# Redesigning an antibody Fv against a BetR domain-containing protein

The target was a BetR domain-containing protein from *Streptomyces*.

Target sequence: MSSLSGRLRASIAAVMFQTGQTQRDLALVLGVTQGQVSRRQTGTASWSLQDCEVLAAHWGIDPLDLLAGPTQATEALPAREQTS

Starting Fv, numbered sequentially along each chain: VH: EVKLVESGGDLVKPGGSLKLSCAASGFTFSDYFMSWVRQTPDKRLEWVATISKKTGSTYYPDSVKGRFTISRDNAKNTLYLQIDSLKSEDTAIYFCARRGGANAMGYWGQGTSVTVSS VL: DIVMTQSPATLSVTPGDRVSLSCRASQTIRDYLHWYQQKSHESPRLLIKFASTLVSGIPSRFSGSGSGSDFTLSINSVEPEDVGVYYCQNSLSYILTFGGGTKLEIK

Every structure and every effect on binding described here was computed, not measured.

## Design 1: Light-chain K49F

The light-chain framework swap K49F left the modelled interaction about as strong as in the parent, the best design so far. Lys49 had hydrogen-bonded to the backbone of target Glu81, whereas phenylalanine lay against target Gln82. The new packing may have offset the lost bond. The swap was not kept.

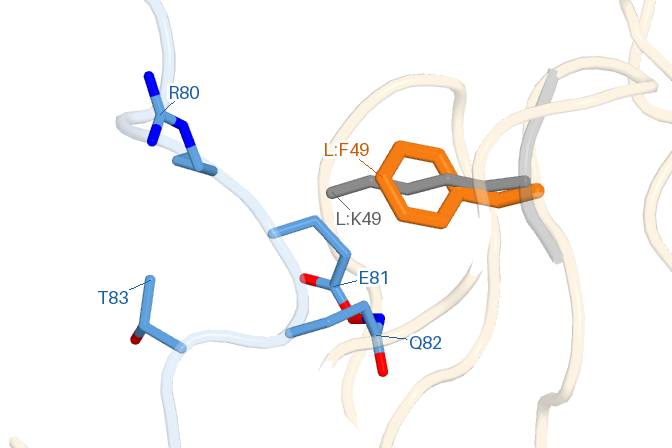
Light-chain K49F near target Glu81 and Gln82, with the old side chain gray, the new one orange and target residues blue. Throughout, dashed lines are the polar contacts of just the one model drawn; the text counts only contacts that most of the models share.

## Design 2: Heavy-chain A102Y

Heavy-chain A102Y made no appreciable difference to the calculation. Alanine had no stable contact, while tyrosine rested against target His58 and Trp59 and formed a main-chain hydrogen bond with His58. However, heavy-chain Asn103 and light-chain Ser93 lost their bonds to the target backbone, perhaps cancelling the gain. The parent was retained.

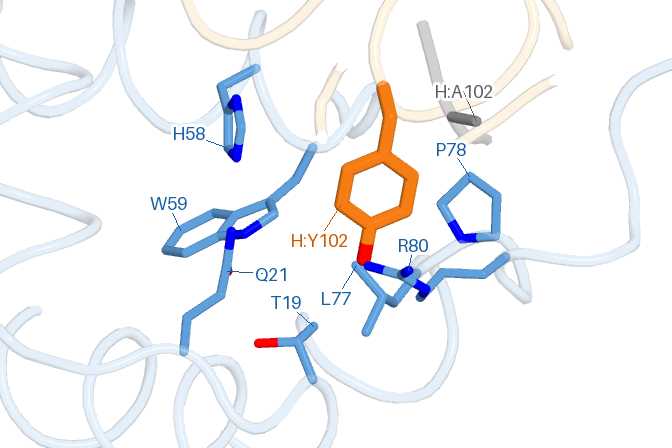
Heavy-chain A102Y near target His58, Trp59 and Arg80.

## Design 3: Heavy-chain Y32F and light-chain L92A

Heavy-chain Y32F with light-chain L92A was disfavored by the calculation. Neither ring at heavy-chain position 32 engaged the target consistently. Light-chain Leu92 had leaned on target Leu28 and bonded through its backbone to target His58, but alanine only grazed them. The smaller side chain was the likelier cause, although the swaps were not separated.

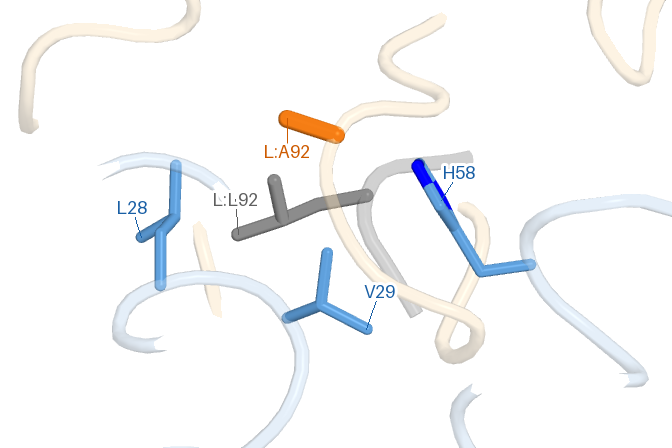
Light-chain L92A beside target Leu28, Val29 and His58.

## Design 4: Heavy-chain Y59H and light-chain S56L

With heavy-chain Y59H and light-chain S56L, the modelled interaction became much weaker. Tyr59 had covered target Glu53 and Ala57 and hydrogen-bonded to the Glu53 backbone. Histidine kept only the Ala57 contact, plausibly because it lacks tyrosine's reach. Light-chain position 56 stayed marginal to the interface, which pointed to Y59H without proving it responsible.

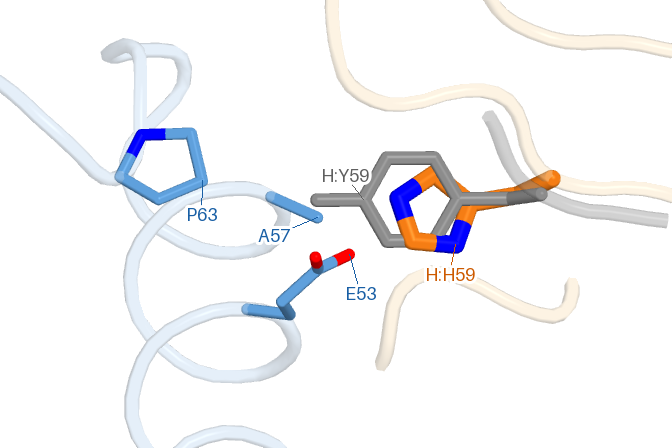
Heavy-chain Y59H beside target Glu53, Ala57 and Pro63.

## Design 5: Light-chain Y32T and V55E

The calculation was indifferent to light-chain Y32T and V55E together. Threonine gave up tyrosine's hydrogen bond to target Gln21 and its contact with target His58, and Glu55 lost valine's faint contact with target Gln82. The contacts did not explain why these losses were tolerated. Neither swap was kept.

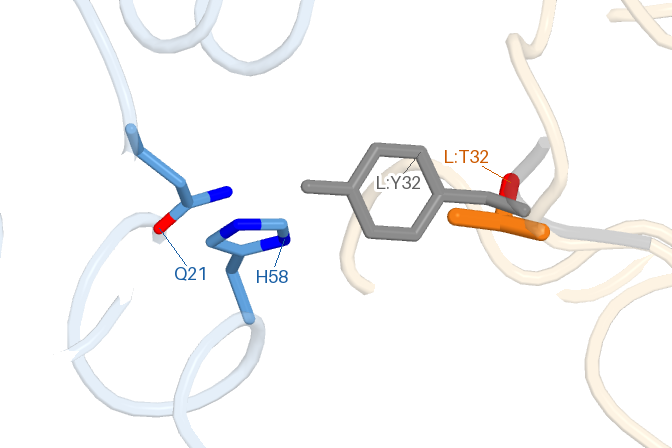
Light-chain Y32T near target Gln21 and His58.

## Design 6: Heavy-chain F33I and G101S

Heavy-chain F33I and G101S greatly weakened the modelled interaction. Phe33 had spanned target Ala57, Gly60 and Ile61; isoleucine met Gly60 and Pro78 instead, while heavy-chain position 101 remained peripheral. The Fv shifted, and heavy-chain Lys54, Ser57 and Tyr59 lost hydrogen bonds. A side chain branched near the backbone may have been a poor substitute for the flat ring.

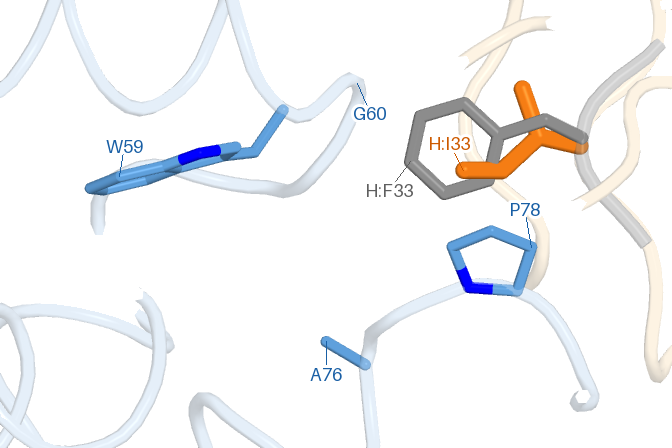
Heavy-chain F33I near target Trp59, Gly60 and Pro78, with the old binder superimposed on the new pose.

## Design 7: Light-chain R30E and Y94I

Light-chain R30E and Y94I were strongly disfavored by the calculation. Arg30 had formed a salt bridge with target Asp25 and lain along target Leu28. Glutamate instead placed a negative charge near Asp25. Ile94 preserved the contact with target Val54 and added Ala57, so charge repulsion seemed the more probable explanation.

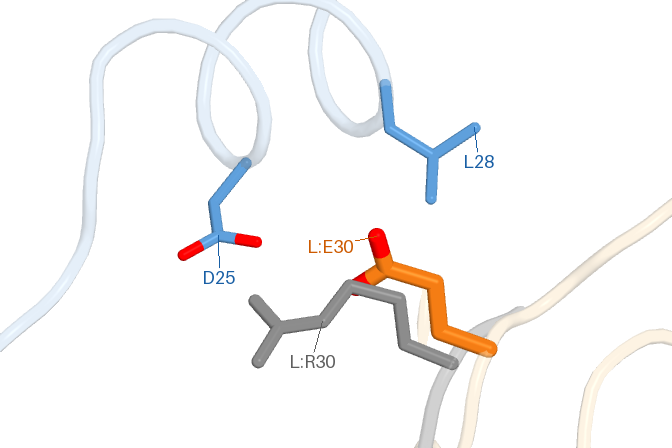
Light-chain R30E near target Asp25 and Leu28.

## Design 8: Light-chain S93F

The modelled interaction weakened with light-chain S93F. Serine's hydrogen bond to the backbone of target Val29 gave way to nonpolar contact with Leu28 and Val29. Heavy-chain Phe33, Ser57 and Asn103 also lost contacts, suggesting that the bulky ring disturbed the wider fit.

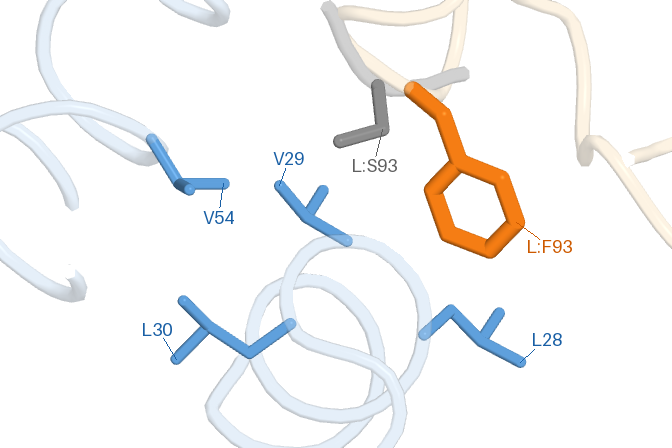
Light-chain S93F beside target Leu28, Val29 and Val54.

## Design 9: Light-chain L92P

The calculation disfavored light-chain L92P. Proline retained both the contact with target Leu28 and the backbone bond to target His58, so the local contacts offered no explanation. Its rigid ring may have strained the loop, since neighboring light-chain Ser93 lost its hydrogen bond, as did heavy-chain Ser57 and Asn103.

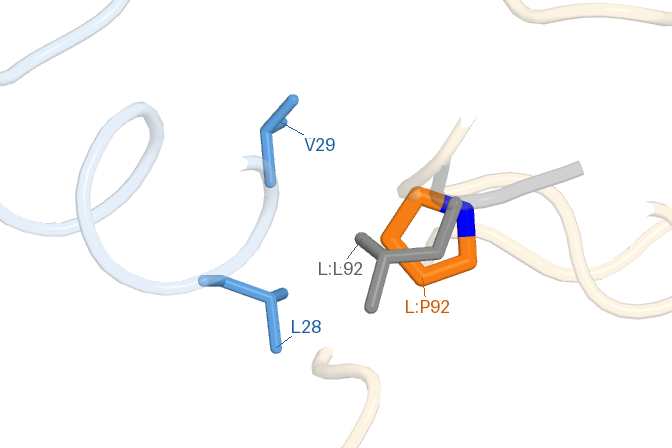
Light-chain L92P beside target Leu28 and Val29.

## Design 10: Light-chain R30L

Light-chain R30L strengthened the modelled interaction, and this design became the parent. Leucine gave up the salt bridge to target Asp25 but still nestled against Asp25 and Leu28. Packing apparently mattered more here than positive charge, and leucine can provide it with less flexibility and a lower cost of shedding water. Elsewhere, heavy-chain Arg98 gained a bond to the backbone of target Ser84, while heavy-chain Arg99 lost its bond to target Ala57.

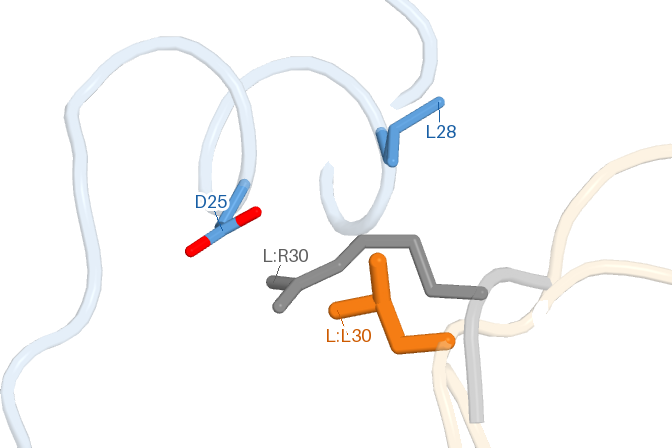
Light-chain R30L near target Asp25 and Leu28.

## Design 11: Heavy-chain F33L and G106A

Heavy-chain F33L and G106A gave a weaker modelled interaction than the new parent. Leucine reached target Gly60 and Ile61 but no longer Ala57. Ala106 touched target Thr83, but glycine's backbone bond to target Ser84 disappeared, along with that from heavy-chain Arg98 to the same residue. Either swap could have been responsible.

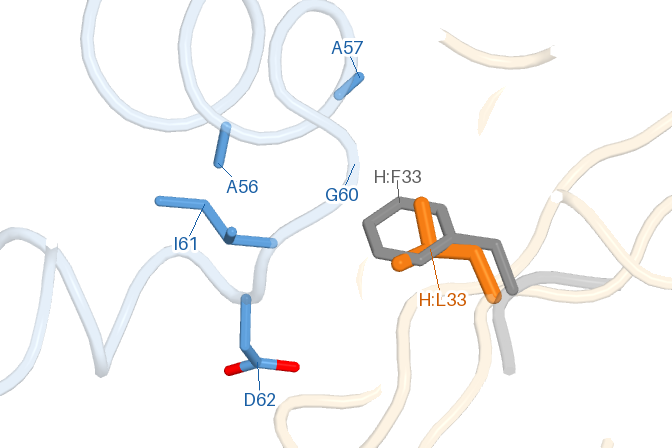
Heavy-chain F33L beside target Ala57, Gly60 and Ile61.

## Design 12: Heavy-chain F33M

Heavy-chain F33M was neither favored nor disfavored by the calculation. Methionine kept the contact with target Gly60 but not Ala57 or Ile61, while heavy-chain Ser57 settled against target Glu53. A flexible, unbranched side chain may have adapted to this site more readily than the branched ones. The parent kept Phe33.

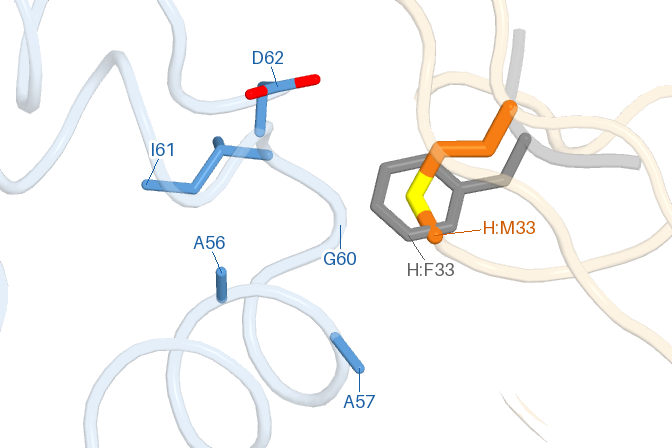
Heavy-chain F33M beside target Ala57, Gly60 and Ile61.

## Design 13: Heavy-chain T55S and A102Y

Heavy-chain T55S with A102Y was favored by the calculation, and both swaps were carried forward. Ser55 brushed target Asp62, where threonine had made no lasting contact. Tyr102 lay against target Arg80, where alanine had only skimmed target His58. Nearby, heavy-chain Lys53 gained a bond to the backbone of target Ala76 and heavy-chain Lys54 a salt bridge to target Asp65, although light-chain Asp31 lost its bridge to Arg80.

A102Y alone had been neutral in Design 2, but on a different parent, so neither swap could take sole credit.

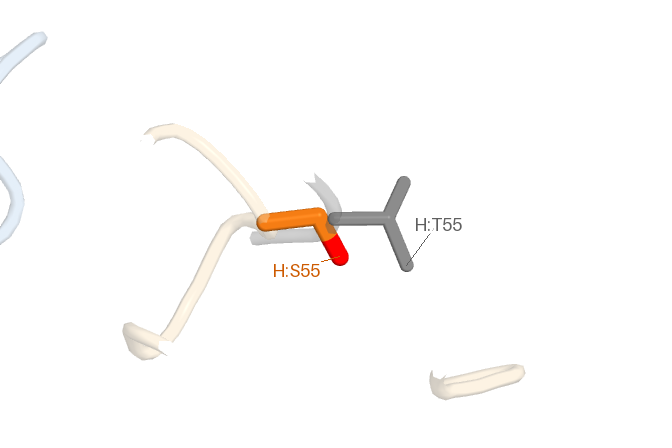
Heavy-chain T55S, with no target residue near enough to be shown.

## Design 14: Heavy-chain S57I and A104I

With heavy-chain S57I and A104I, the modelled interaction grew stronger, and this design became the parent. Ile57 lost serine's hydrogen bond to target Glu53 but stayed against Glu53 and Pro63. Ile104 reached target Thr83, whereas alanine had lacked a consistent partner. The Fv shifted, restoring the bond from heavy-chain Arg98 to target Ser84 and breaking the recent links to target Ala76 and Asp65. Added nonpolar surface at either position may have supplied the gain.

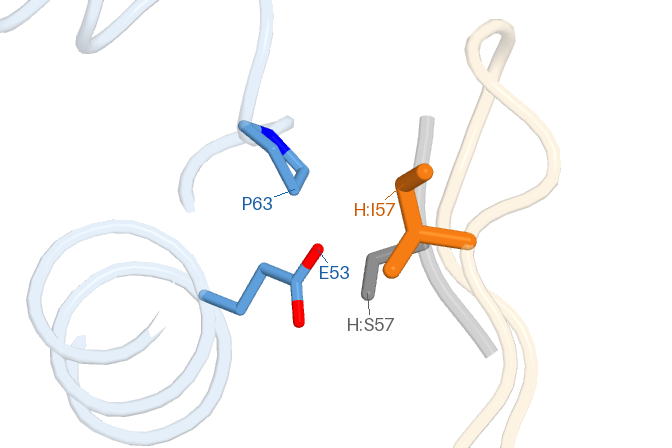
Heavy-chain S57I beside target Glu53 and Pro63.

## Design 15: Heavy-chain F33I and light-chain F50E

Combining heavy-chain F33I with light-chain F50E made the modelled interaction far weaker. Phe33 had contacted target Ala57, Gly60, Ile61 and Asp62; isoleucine kept only Ile61. Glu50 replaced ring packing against target Arg80 with a salt bridge. The resemblance to Design 6 implicated F33I, although that swap was never tested alone.

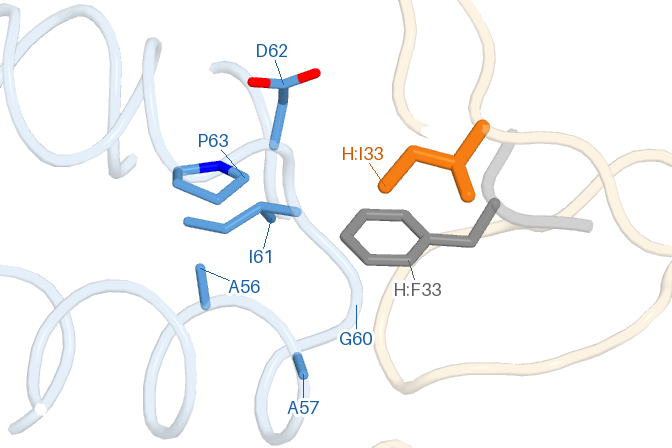
Heavy-chain F33I beside target Ala57, Gly60, Ile61 and Asp62.

## Design 16: Heavy-chain R99K and light-chain S93N

Heavy-chain R99K and light-chain S93N left the modelled interaction essentially unchanged. Lysine bonded to the backbone of target Ala57, as arginine did in this parent. Asparagine touched target Val29 without serine's hydrogen bond. Both swaps largely conserved side-chain character, which may explain the tolerance. Neither was adopted.

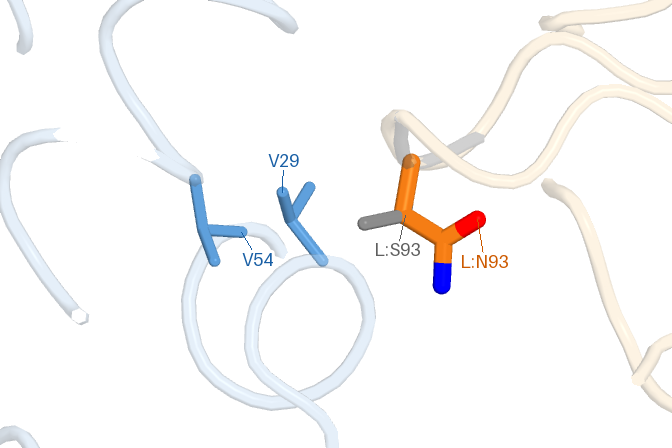
Light-chain S93N near target Val29 and Val54.

## Design 17: Light-chain Y32T and L92Y

Light-chain Y32T paired with L92Y was heavily disfavored by the calculation. Thr32 again lost target Gln21 and His58, while Tyr92 preserved leucine's contacts. Heavy-chain Tyr102, which in this parent lay against His58 and bonded to its backbone, lost both interactions. Because Y32T had been tolerated in Design 5, crowding by Tyr92 was a plausible cause, but Tyr32 might also have mattered more once Tyr102 was present.

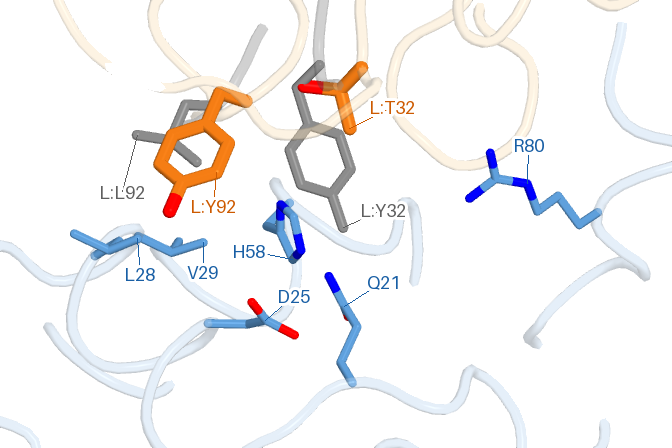
Light-chain L92Y and Y32T near target Gln21, Leu28, Val29 and His58.

## Design 18: Heavy-chain I104H and light-chain Y32Q

Heavy-chain I104H and light-chain Y32Q weakened the modelled interaction. Histidine exchanged packing against target Thr83 for a hydrogen bond to its backbone. Glutamine lost the bond to target Gln21 and scarcely reached target His58. Reduced packing at either site could have accounted for the result, and the parent was retained.

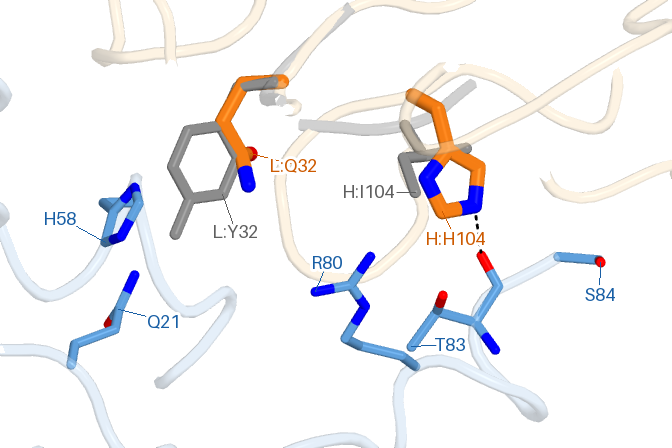
Light-chain Y32Q and heavy-chain I104H near target Gln21, His58 and Thr83.

## The final design and what the predictions favored

Design 14 was the best overall, with a modelled interaction far stronger than that of the starting Fv and a confidently predicted interface. It carried light-chain R30L and heavy-chain T55S, S57I, A102Y and A104I.

Final Fv: VH: EVKLVESGGDLVKPGGSLKLSCAASGFTFSDYFMSWVRQTPDKRLEWVATISKKSGITYYPDSVKGRFTISRDNAKNTLYLQIDSLKSEDTAIYFCARRGGYNIMGYWGQGTSVTVSS VL: DIVMTQSPATLSVTPGDRVSLSCRASQTILDYLHWYQQKSHESPRLLIKFASTLVSGIPSRFSGSGSGSDFTLSINSVEPEDVGVYYCQNSLSYILTFGGGTKLEIK

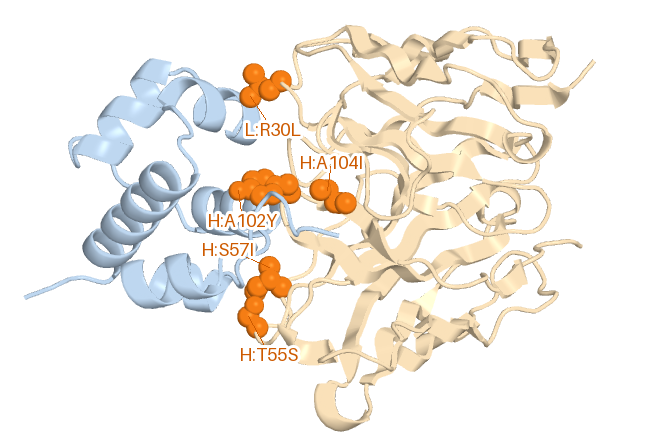
The final complex, with the target pale blue, the binder pale orange and side chains that differ from the start as orange spheres.

In the heavy chain, the predictions favored aromatic side chains against the target stretch from Glu53 to Asp62. Phe33 covered target Ala57 and Gly60 to Asp62, although methionine was tolerated in its place. Tyr59 met target Glu53 and Ala57, and Tyr102 met target His58 and Trp59. Heavy-chain Ser52 to Ser55 surrounded target Asp62 with hydrogen bonds, and either arginine or lysine served at position 99. Isoleucines at heavy-chain positions 57 and 104, facing target Pro63 and Thr83, were favored as a pair.

In the light chain, the predictions favored leucines at positions 30 and 92 around target Leu28, and a small polar residue at position 93 beside target Val29. Light-chain Tyr32, against target Gln21 and His58, appeared worth keeping in the final setting.

The clearest swaps to avoid were light-chain L92P and S93F, each disfavored alone. Paired swaps also argued against branched aliphatic residues at heavy-chain position 33, histidine at heavy-chain position 59, a much smaller or larger residue at light-chain position 92, and a negative charge facing target Asp25. Overall, the predictions favored well-fitted nonpolar and aromatic side chains, sometimes even at the cost of a salt bridge or hydrogen bond.